Antibody replacements against a Fusobacterium FeoA family protein

Target, the FeoA family protein: MVVPLAFAEQNKYFTIKNINSSSREKITLAEKGICTGNKICLIKNTSDNFIVKIGQCQYVIGFGFARNIMVEC

Starting antibody Fv, with heavy (HC) and light (LC) chains each numbered sequentially: VH: QVQLQESGPGLVKPSETLSLTCTVSGSSLNEFFVHWVRQPPGKGLEGLGVILPAGQALYNSALMSRVTISKDNSKSQVSLKMSSLTAADTAVYYCARLVTPSNWDVWGQGTTVTVSS VL: DIQMTQSPSSLSASLGDRVTISCSASQGVSNRFNWYQQKPDGTVKLLIYYISKLHSGVPSRFSGSGSGTDYTLTISSLQPEDIATYYCQQFSLSNPTFGGGTKLEIK

Modelled complex:
């Protein structure tokens, strides 16, 4: 089952299946290691702030990015 | 401002298929998720399923053999079909919007469906 | 599946009273925990999301709290327009679960 990262269970790692964003946005995400095939964890979210972990790095991304990152649950 | 409105038949017969429509105004169906929720008389709320902006649907596992949710972006409509109706399917049916990952912030007014011979 | 148990199932209170409605989950739930108000005419509105955040336009007499398995909706001073049935919800895309509701009436 493939769902947006924004709605995924917190504190679990999932594999990124695809990213439904513009080429420019994909480049921005890829610079953080957020690309198809990599594992990502949604640590926690508030209204519009999503704390994500890739490897040992954590980033804050907005809902617009988090809703377009599709993960396998 | 976003509004949701359910429509469909008020009375249907057992074993038939229910068809409901949720019409969305004020925004594109590409912007949010649409859930279907029902409430039998005197009972609590029950989620039926959700359709994602991309058109995939997820269903309540207890009902998934009988329920189909689809959308038509050009008509700004989300459809619910439920087969093999029984009296237990008598309820008020709502559609609701999900924009952020926690809540249903806009609900339709609901449409009453009675399943009776 | 997570089961949500609301108590009480019905409640009568006087205008101006402080009202407390409890919701207990069968196991720990996330911060994606909401409260809804259903008016007697059947209309449903979001009251509180993320456990304690008031939805736009909701009066400040409403508040939410809780963690783990135990959650509370409080109305600090009951008003006539608060006659409704209140539902707690643990949100999930595929399997959201609701409490059975608490019907609130004025004495």
């Amino acid at each position: 089952m493939v769902v947006p990262l924004a709605f995924a269970e917190q504190n679990k790692y999932f594999t990124i299946k695809n990213i439904n964003s513009s080429s420019r946005e994909k480049i921005t995400l890829a610079e953080k290691g957020i690309c198809t095939g990599n594992k990502i964890c949604l640590i926690k979210n508030t209204s519009d702030n999503f704390i994500v972990k890739i490897g040992q790095c954590q980033y804050v991304i907005g809902f617009g990015f988090a809703r377009n990152i599709m993960v396998e649950c | 401002q976003v509004q949701l409105q359910e429509s469909g038949p008020g009375l249907v017969k057992p074993s038939e298929t229910l068809s409901l429509t949720c019409t969305v105004s004020g925004s594109s169906l590409n912007e949010f998720f649409v859930h279907w929720v029902r409430q039998p008389p005197g009972k609590g709320l029950e989620g039926l399923g959700v359709i994602l902006p991309a058109g995939q649907a997820l269903y309540n596992s207890a009902l998934m053999s009988r329920v189909t949710i689809s959308k038509d972006n050009s008509k700004s409509q989300v459809s619910l079909k439920m087969s093999s109706l029984t009296a237990a399917d008598t309820a008020v049916y709502y559609c609701a919007r999900l924009v952020t990952p926690s809540n249903w912030d806009v609900w339709g007014q609901g449409t009453t469906v009675t399943v009776s011979s | 599946d997570i089961q949500m148990t609301q108590s009480p199932s019905s409640l009568s209170a006087s205008l101006g009273d402080r009202v407390t409605i409890s919701c207990s989950a069968s196991q720990g739930v996330s911060n994606r925990f909401n409260w809804y108000q259903q008016k007697p005419d059947g209309t449903v509105k979001l009251l509180i999301y993320y456990i304690s955040k008031l939805h736009s336009g909701v009066p400040s007499r409403f508040s939410g709290s809780g963690s783990g398995t135990d959650y509370t909706l409080t109305i600090s001073s009951l008003q006539p327009e608060d006659i409704a049935t209140y539902y707690c919800q643990q949100f999930s895309l595929s399997n959201p679960t609701f409490g059975g509701g608490t019907k609130l009436e004025i004495k």

Every structure and binding effect here is a computer prediction, not a measurement.

1. Problem: What follows from HC Gln56 to Glu (CDR-H2), with Leu98 to Gln and Thr100 to Gly (CDR-H3)? Solution: The candidate is far superior by the score and becomes the working design. Glu56 hydrogen-bonds to target Asn20, whereas Gln98 largely gives up leucine's contact with target Phe7. HC Phe33 gains target Ala6, Phe63 and Arg67. Tiny Gly100 may let the binder settle differently, but no replacement can be credited alone.

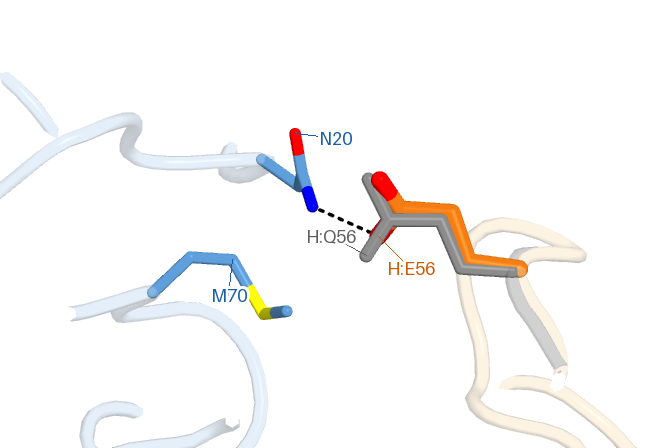
HC Gln56 to Glu near target Asn20 and Met70, with the old side chain gray (overlaid on the new pose), the new orange and the target blue. Each close-up shows one of several predicted models, with close polar atoms joined by dashes; the discussion ignores those that don't recur across predictions.

2. Problem: How do LC Arg32 to Leu (CDR-L1) and Ser92 to Tyr (CDR-L3) fare? Solution: The score is about level, and neither is kept. Leu32 rests against target Asn45 but cannot make arginine's hydrogen bonds to it or to the Ala6 and Ala8 backbone. Tyr92 reaches target Glu9 and Gln10, bonding to the latter's backbone, which perhaps compensates.

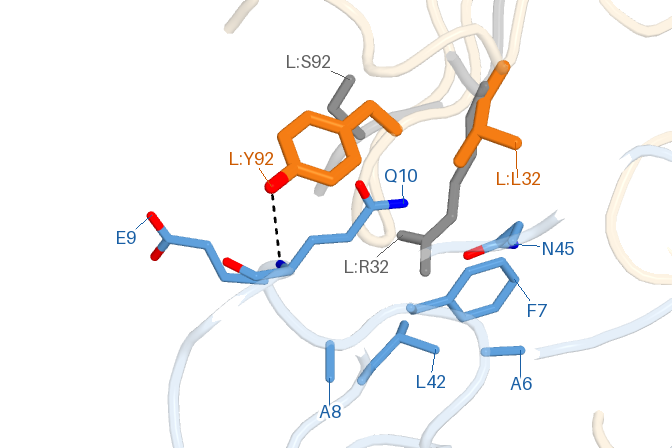
LC Arg32 to Leu and Ser92 to Tyr near target Ala6, Ala8, Gln10 and Asn45.

3. Problem: What about LC Arg32 to Tyr, Tyr49 to Phe (framework) and Ser92 to Thr? Solution: This candidate is far inferior. Tyr32 bonds to target Asn45 and Thr46 instead of Asn45, Ala6 and Ala8, Phe49 only grazes target Ser47, and Thr92 makes no lasting contact. The pose shifts, and HC Phe33 loses target Pro4 and Ala6, suggesting a poorer nonpolar fit.

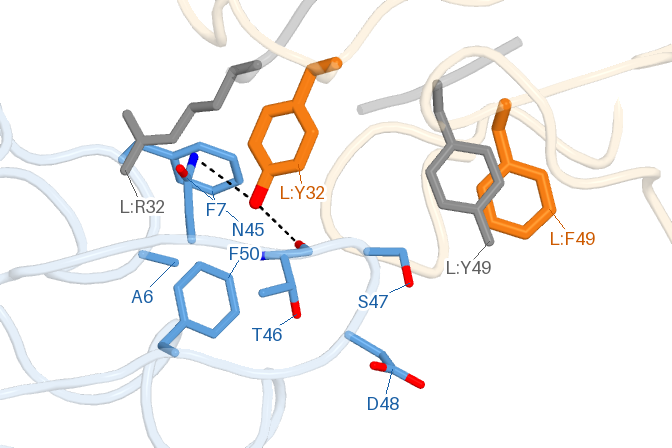
LC Arg32 to Tyr and Tyr49 to Phe near target Ala6, Asn45, Thr46 and Ser47.

4. Problem: Do HC Glu31 to Arg (CDR-H1), HC Leu58 to Asn and LC Tyr50 to Met (CDR-L2) help? Solution: By the score the result is far inferior, and no reliable pose emerges. Previously, Glu31's backbone bonded to target Arg67, Leu58 covered Pro4 and Phe7, and Tyr50 lay against Thr46 and Ser47. Charge repulsion near Arg67 or lost packing could be responsible.

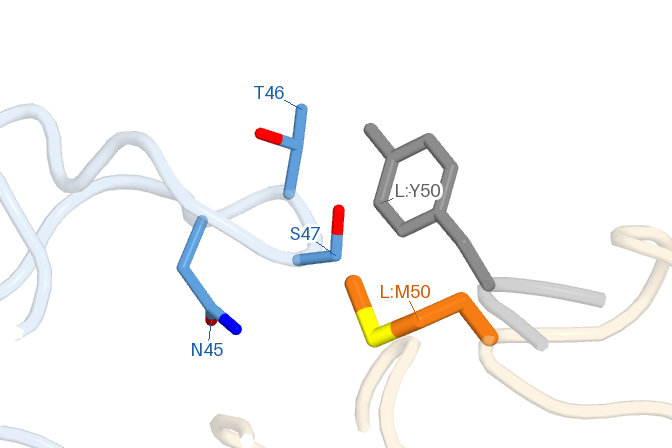
LC Tyr50 to Met beside target Asn45, Thr46 and Ser47.

5. Problem: What happens with HC Leu58 to Phe and Val99 to Ala? Solution: The candidate is superior and becomes the working design. Phe58 keeps target Pro4 but releases Phe7, while LC Leu93 gains target Val3, Pro4 and Phe7. Ala99, like valine, only brushes target Phe63. Better sharing of this hydrophobic patch may explain the gain.

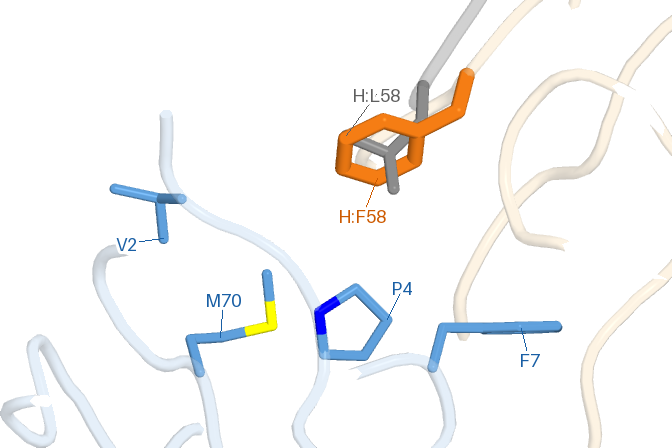
HC Leu58 to Phe near target Pro4 and Phe7.

6. Problem: How does HC Phe33 to Tyr perform with LC Ser30 to Tyr and Ser92 to Arg? Solution: It proves far inferior. Tyr33 retains its packing and bonds to the backbone of target Arg67, and Arg92 forms a salt bridge with target Glu9. However, Tyr30 loses serine's backbone bond to target Gln10, HC Pro53 leaves Arg67, and LC Arg32 and Phe91 leave target Phe7. The new polar links apparently cannot repay these losses.

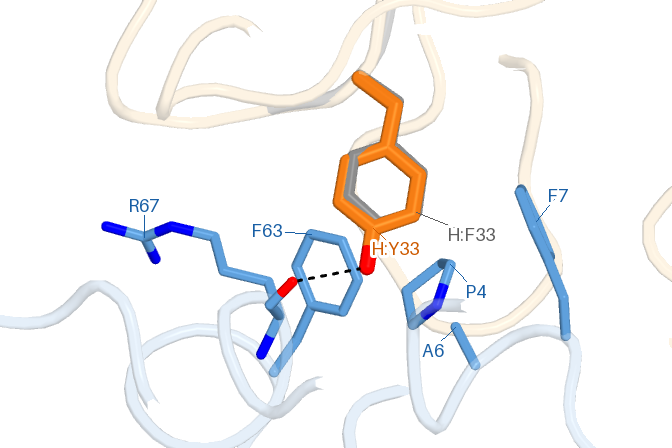
HC Phe33 to Tyr among target Ala6, Phe7, Phe63 and Arg67.

7. Problem: And HC Trp104 to Leu (CDR-H3) with LC Ser92 to Arg? Solution: The score marks this pair far inferior. Neither new side chain holds onto the target, and Trp104 did not either, so direct contacts explain little. HC Phe33 loses target Ala6 and LC Arg32 its bond to Ala8, possibly because the large tryptophan supported the loops.

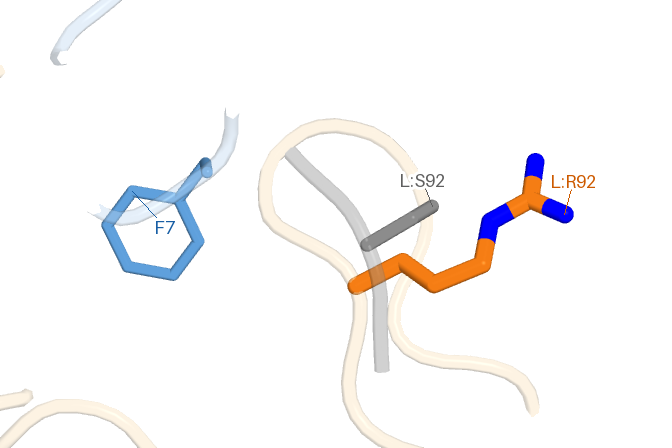
LC Ser92 to Arg near target Phe7.

8. Problem: What comes of HC Phe33 to Tyr, LC Phe33 to Leu (CDR-L1) and LC Ser92 to Arg? Solution: A far inferior candidate results. The bond to target Arg67 and the bridge to Glu9 return, but HC Glu31 and Pro53 both lose Arg67. LC position 33 has no lasting target contact with either side chain, so any effect is probably indirect.

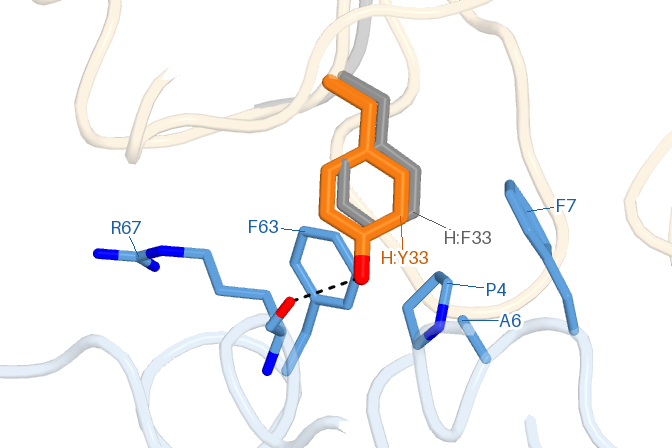
HC Phe33 to Tyr beside target Phe63 and Arg67.

9. Problem: How do LC Ser30 to Tyr and Leu93 to Thr compare? Solution: They are far inferior to the working design. Tyr30 keeps the backbone bond to target Gln10 and adds packing there. Smaller, polar Thr93 abandons target Val3 and Pro4 and scarcely reaches Phe7, which LC Arg32 and Phe91 also lose. Thinner hydrophobic cover is a plausible cost.

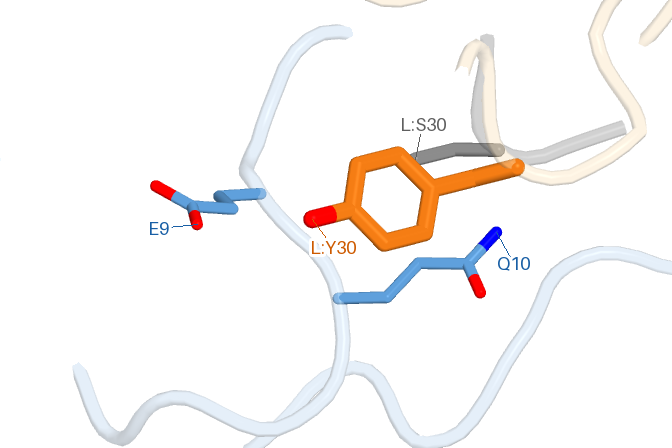
LC Ser30 to Tyr near target Glu9 and Gln10.

10. Problem: What if HC Phe33 to Tyr, HC Trp104 to Leu and LC Ser30 to Tyr are combined? Solution: The combination scores as far inferior. Tyr33 bonds to target Arg67 but loses Ala6, Tyr30 trades the bond to target Gln10 for packing, and Leu104 stays out of contact. LC Arg32 also loses target Phe7 and Ala8, so hold on that loop seems to suffer.

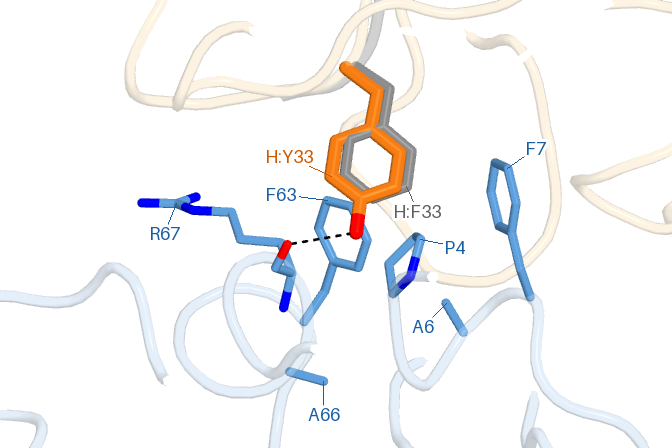
HC Phe33 to Tyr near target Ala6, Phe7 and Arg67.

11. Problem: What do HC Glu56 to Leu, HC Gly100 to Asp and LC Tyr50 to Leu do? Solution: They leave the candidate far inferior, without a dependable pose. Glu56 and Gly100 only skimmed target Met70 and Phe63, whereas Tyr50 bonded to the Asn45 backbone and covered Thr46 and Ser47. Removing that ring, or placing a charge near Phe63, may be costly.

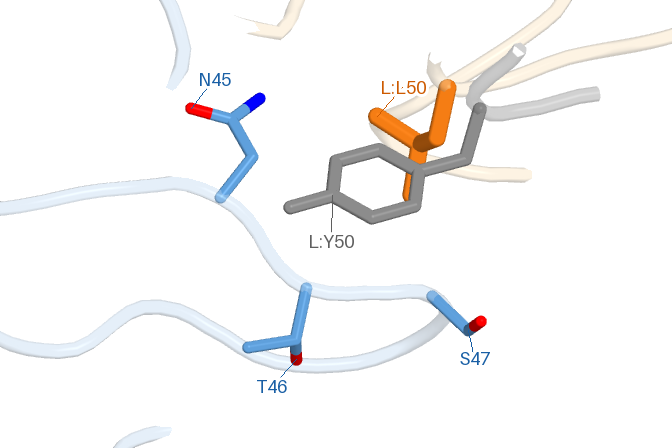
LC Tyr50 to Leu near target Asn45, Thr46 and Ser47.

12. Problem: How does LC Phe91 to Leu (CDR-L3) fare with HC Phe33 to Tyr and LC Ser30 to Tyr? Solution: The candidate is inferior by the score. Leu91 loses the aromatic contact with target Phe7. Tyr33 adds its bond to target Arg67 and Tyr30 lies against Gln10, but HC Pro53 again loses Arg67, a possible cost.

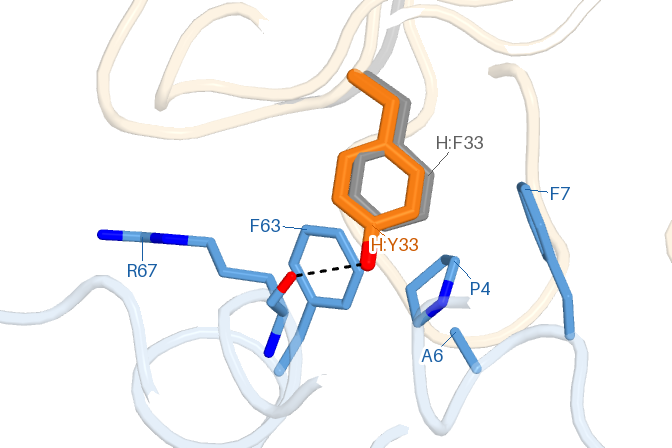
HC Phe33 to Tyr with target Phe7, Phe63 and Arg67.

13. Problem: What about HC Pro101 to Ala (CDR-H3), LC Tyr49 to His and LC Leu93 to Gln? Solution: This set is inferior. Ala101 keeps target Asp48, Asn49 and Phe50 but exchanges Ser47 for Asn45, and His49 only grazes Ser47. Polar Gln93, like threonine, gives up most of leucine's packing, again suggesting a nonpolar preference.

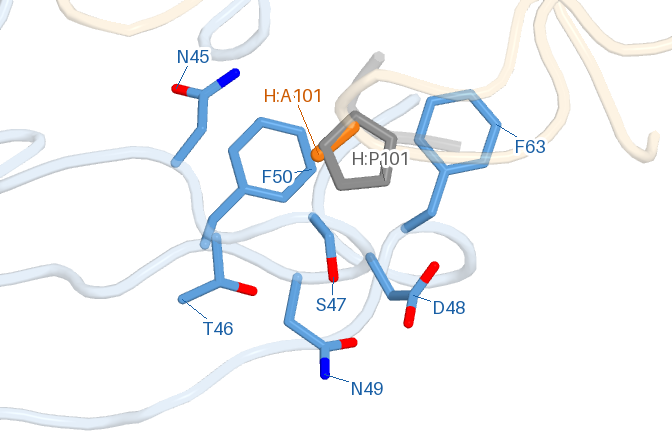
HC Pro101 to Ala beside target Asn45 and Ser47 through Phe50.

14. Problem: Where do HC Ala99 to Leu, LC Tyr49 to Phe and LC Tyr50 to Ala lead? Solution: The score puts the candidate as far inferior. Leu99 still just brushes target Phe63, and Phe49 retains Ser47. Short Ala50 loses all of tyrosine's contacts with target Asn45, Thr46 and Ser47, the likeliest cause.

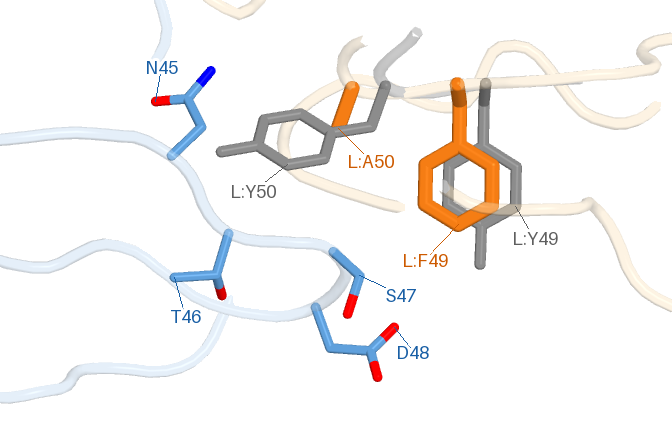
LC Tyr50 to Ala and Tyr49 to Phe near target Asn45, Thr46 and Ser47.

15. Problem: How do HC Asn30 to Tyr (CDR-H1), HC Ala54 to Asn (CDR-H2) and LC Arg32 to Ile perform? Solution: They are far inferior and yield no trustworthy pose. Larger side chains may crowd target Arg67 and Asn20, beside which Asn30 and Ala54 sat. Ile32 cannot supply arginine's bonds to target Ala6 and Ala8, although Leu32 was tolerated alongside Tyr92.

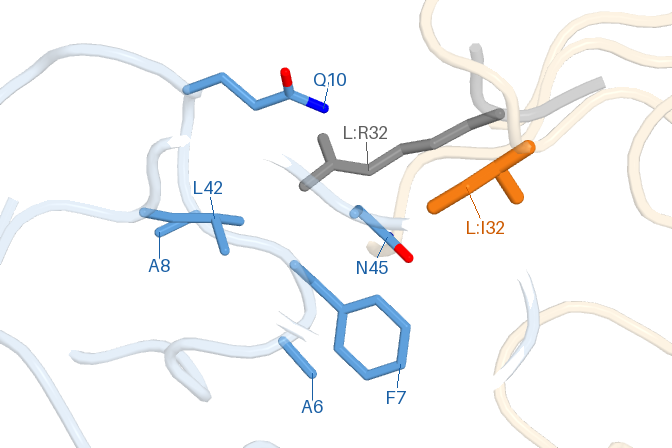
LC Arg32 to Ile near target Ala6, Phe7 and Ala8.

16. Problem: What do HC Phe33 to Tyr and LC Ser30 to Tyr do as a pair? Solution: The pair is far inferior. Both keep their old contacts, adding a bond to target Arg67 and packing against Gln10. HC Pro53 loses Arg67, as in every Tyr33 candidate, so the hydroxyl may disturb that fit. Contacts do not explain why the deficit is smaller with LC Leu91.

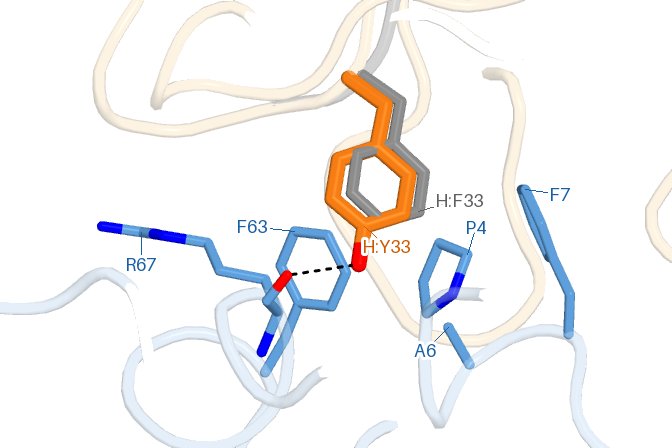
HC Phe33 to Tyr against target Ala6, Phe7, Phe63 and Arg67.

The best design overall is candidate 5, far superior to the start by the score and confidently modelled. It carries HC Gln56 to Glu, Leu58 to Phe, Leu98 to Gln, Val99 to Ala and Thr100 to Gly.

Final sequence: VH: QVQLQESGPGLVKPSETLSLTCTVSGSSLNEFFVHWVRQPPGKGLEGLGVILPAGEAFYNSALMSRVTISKDNSKSQVSLKMSSLTAADTAVYYCARQAGPSNWDVWGQGTTVTVSS VL: DIQMTQSPSSLSASLGDRVTISCSASQGVSNRFNWYQQKPDGTVKLLIYYISKLHSGVPSRFSGSGSGTDYTLTISSLQPEDIATYYCQQFSLSNPTFGGGTKLEIK

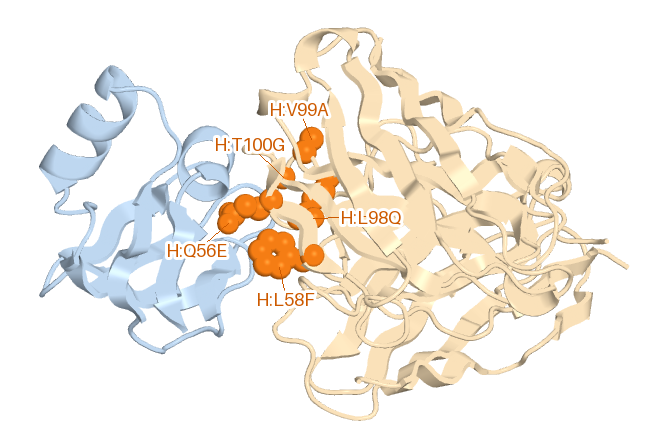
The final complex, with the target pale blue, the binder pale orange and side chains differing from the start as orange spheres.

The predictions favor nonpolar cover for target Val3, Pro4 and Phe7, supplied by HC Phe33, Leu52 and Phe58 and LC Phe91 and Leu93. HC Phe33 also reaches the target's helical Phe63 and Arg67, with HC Pro53 against Arg67. Along the target's Asn45 to Phe50 stretch, they favor aromatic LC Tyr50 and compact HC Pro101, with small residues at HC 99 and 100. LC Arg32 donates hydrogen bonds to the backbone of target Ala6 and Ala8, though leucine with LC Tyr92 does about as well.

Since replacements were always combined, individual blame is uncertain. The predictions argue against nonaromatic residues at LC 50, polar ones at LC 93, tyrosine at HC 33 or LC 30, arginine at LC 92 and leucine at HC 104. They give little reason to add a hydrogen bond or salt bridge at the expense of existing packing.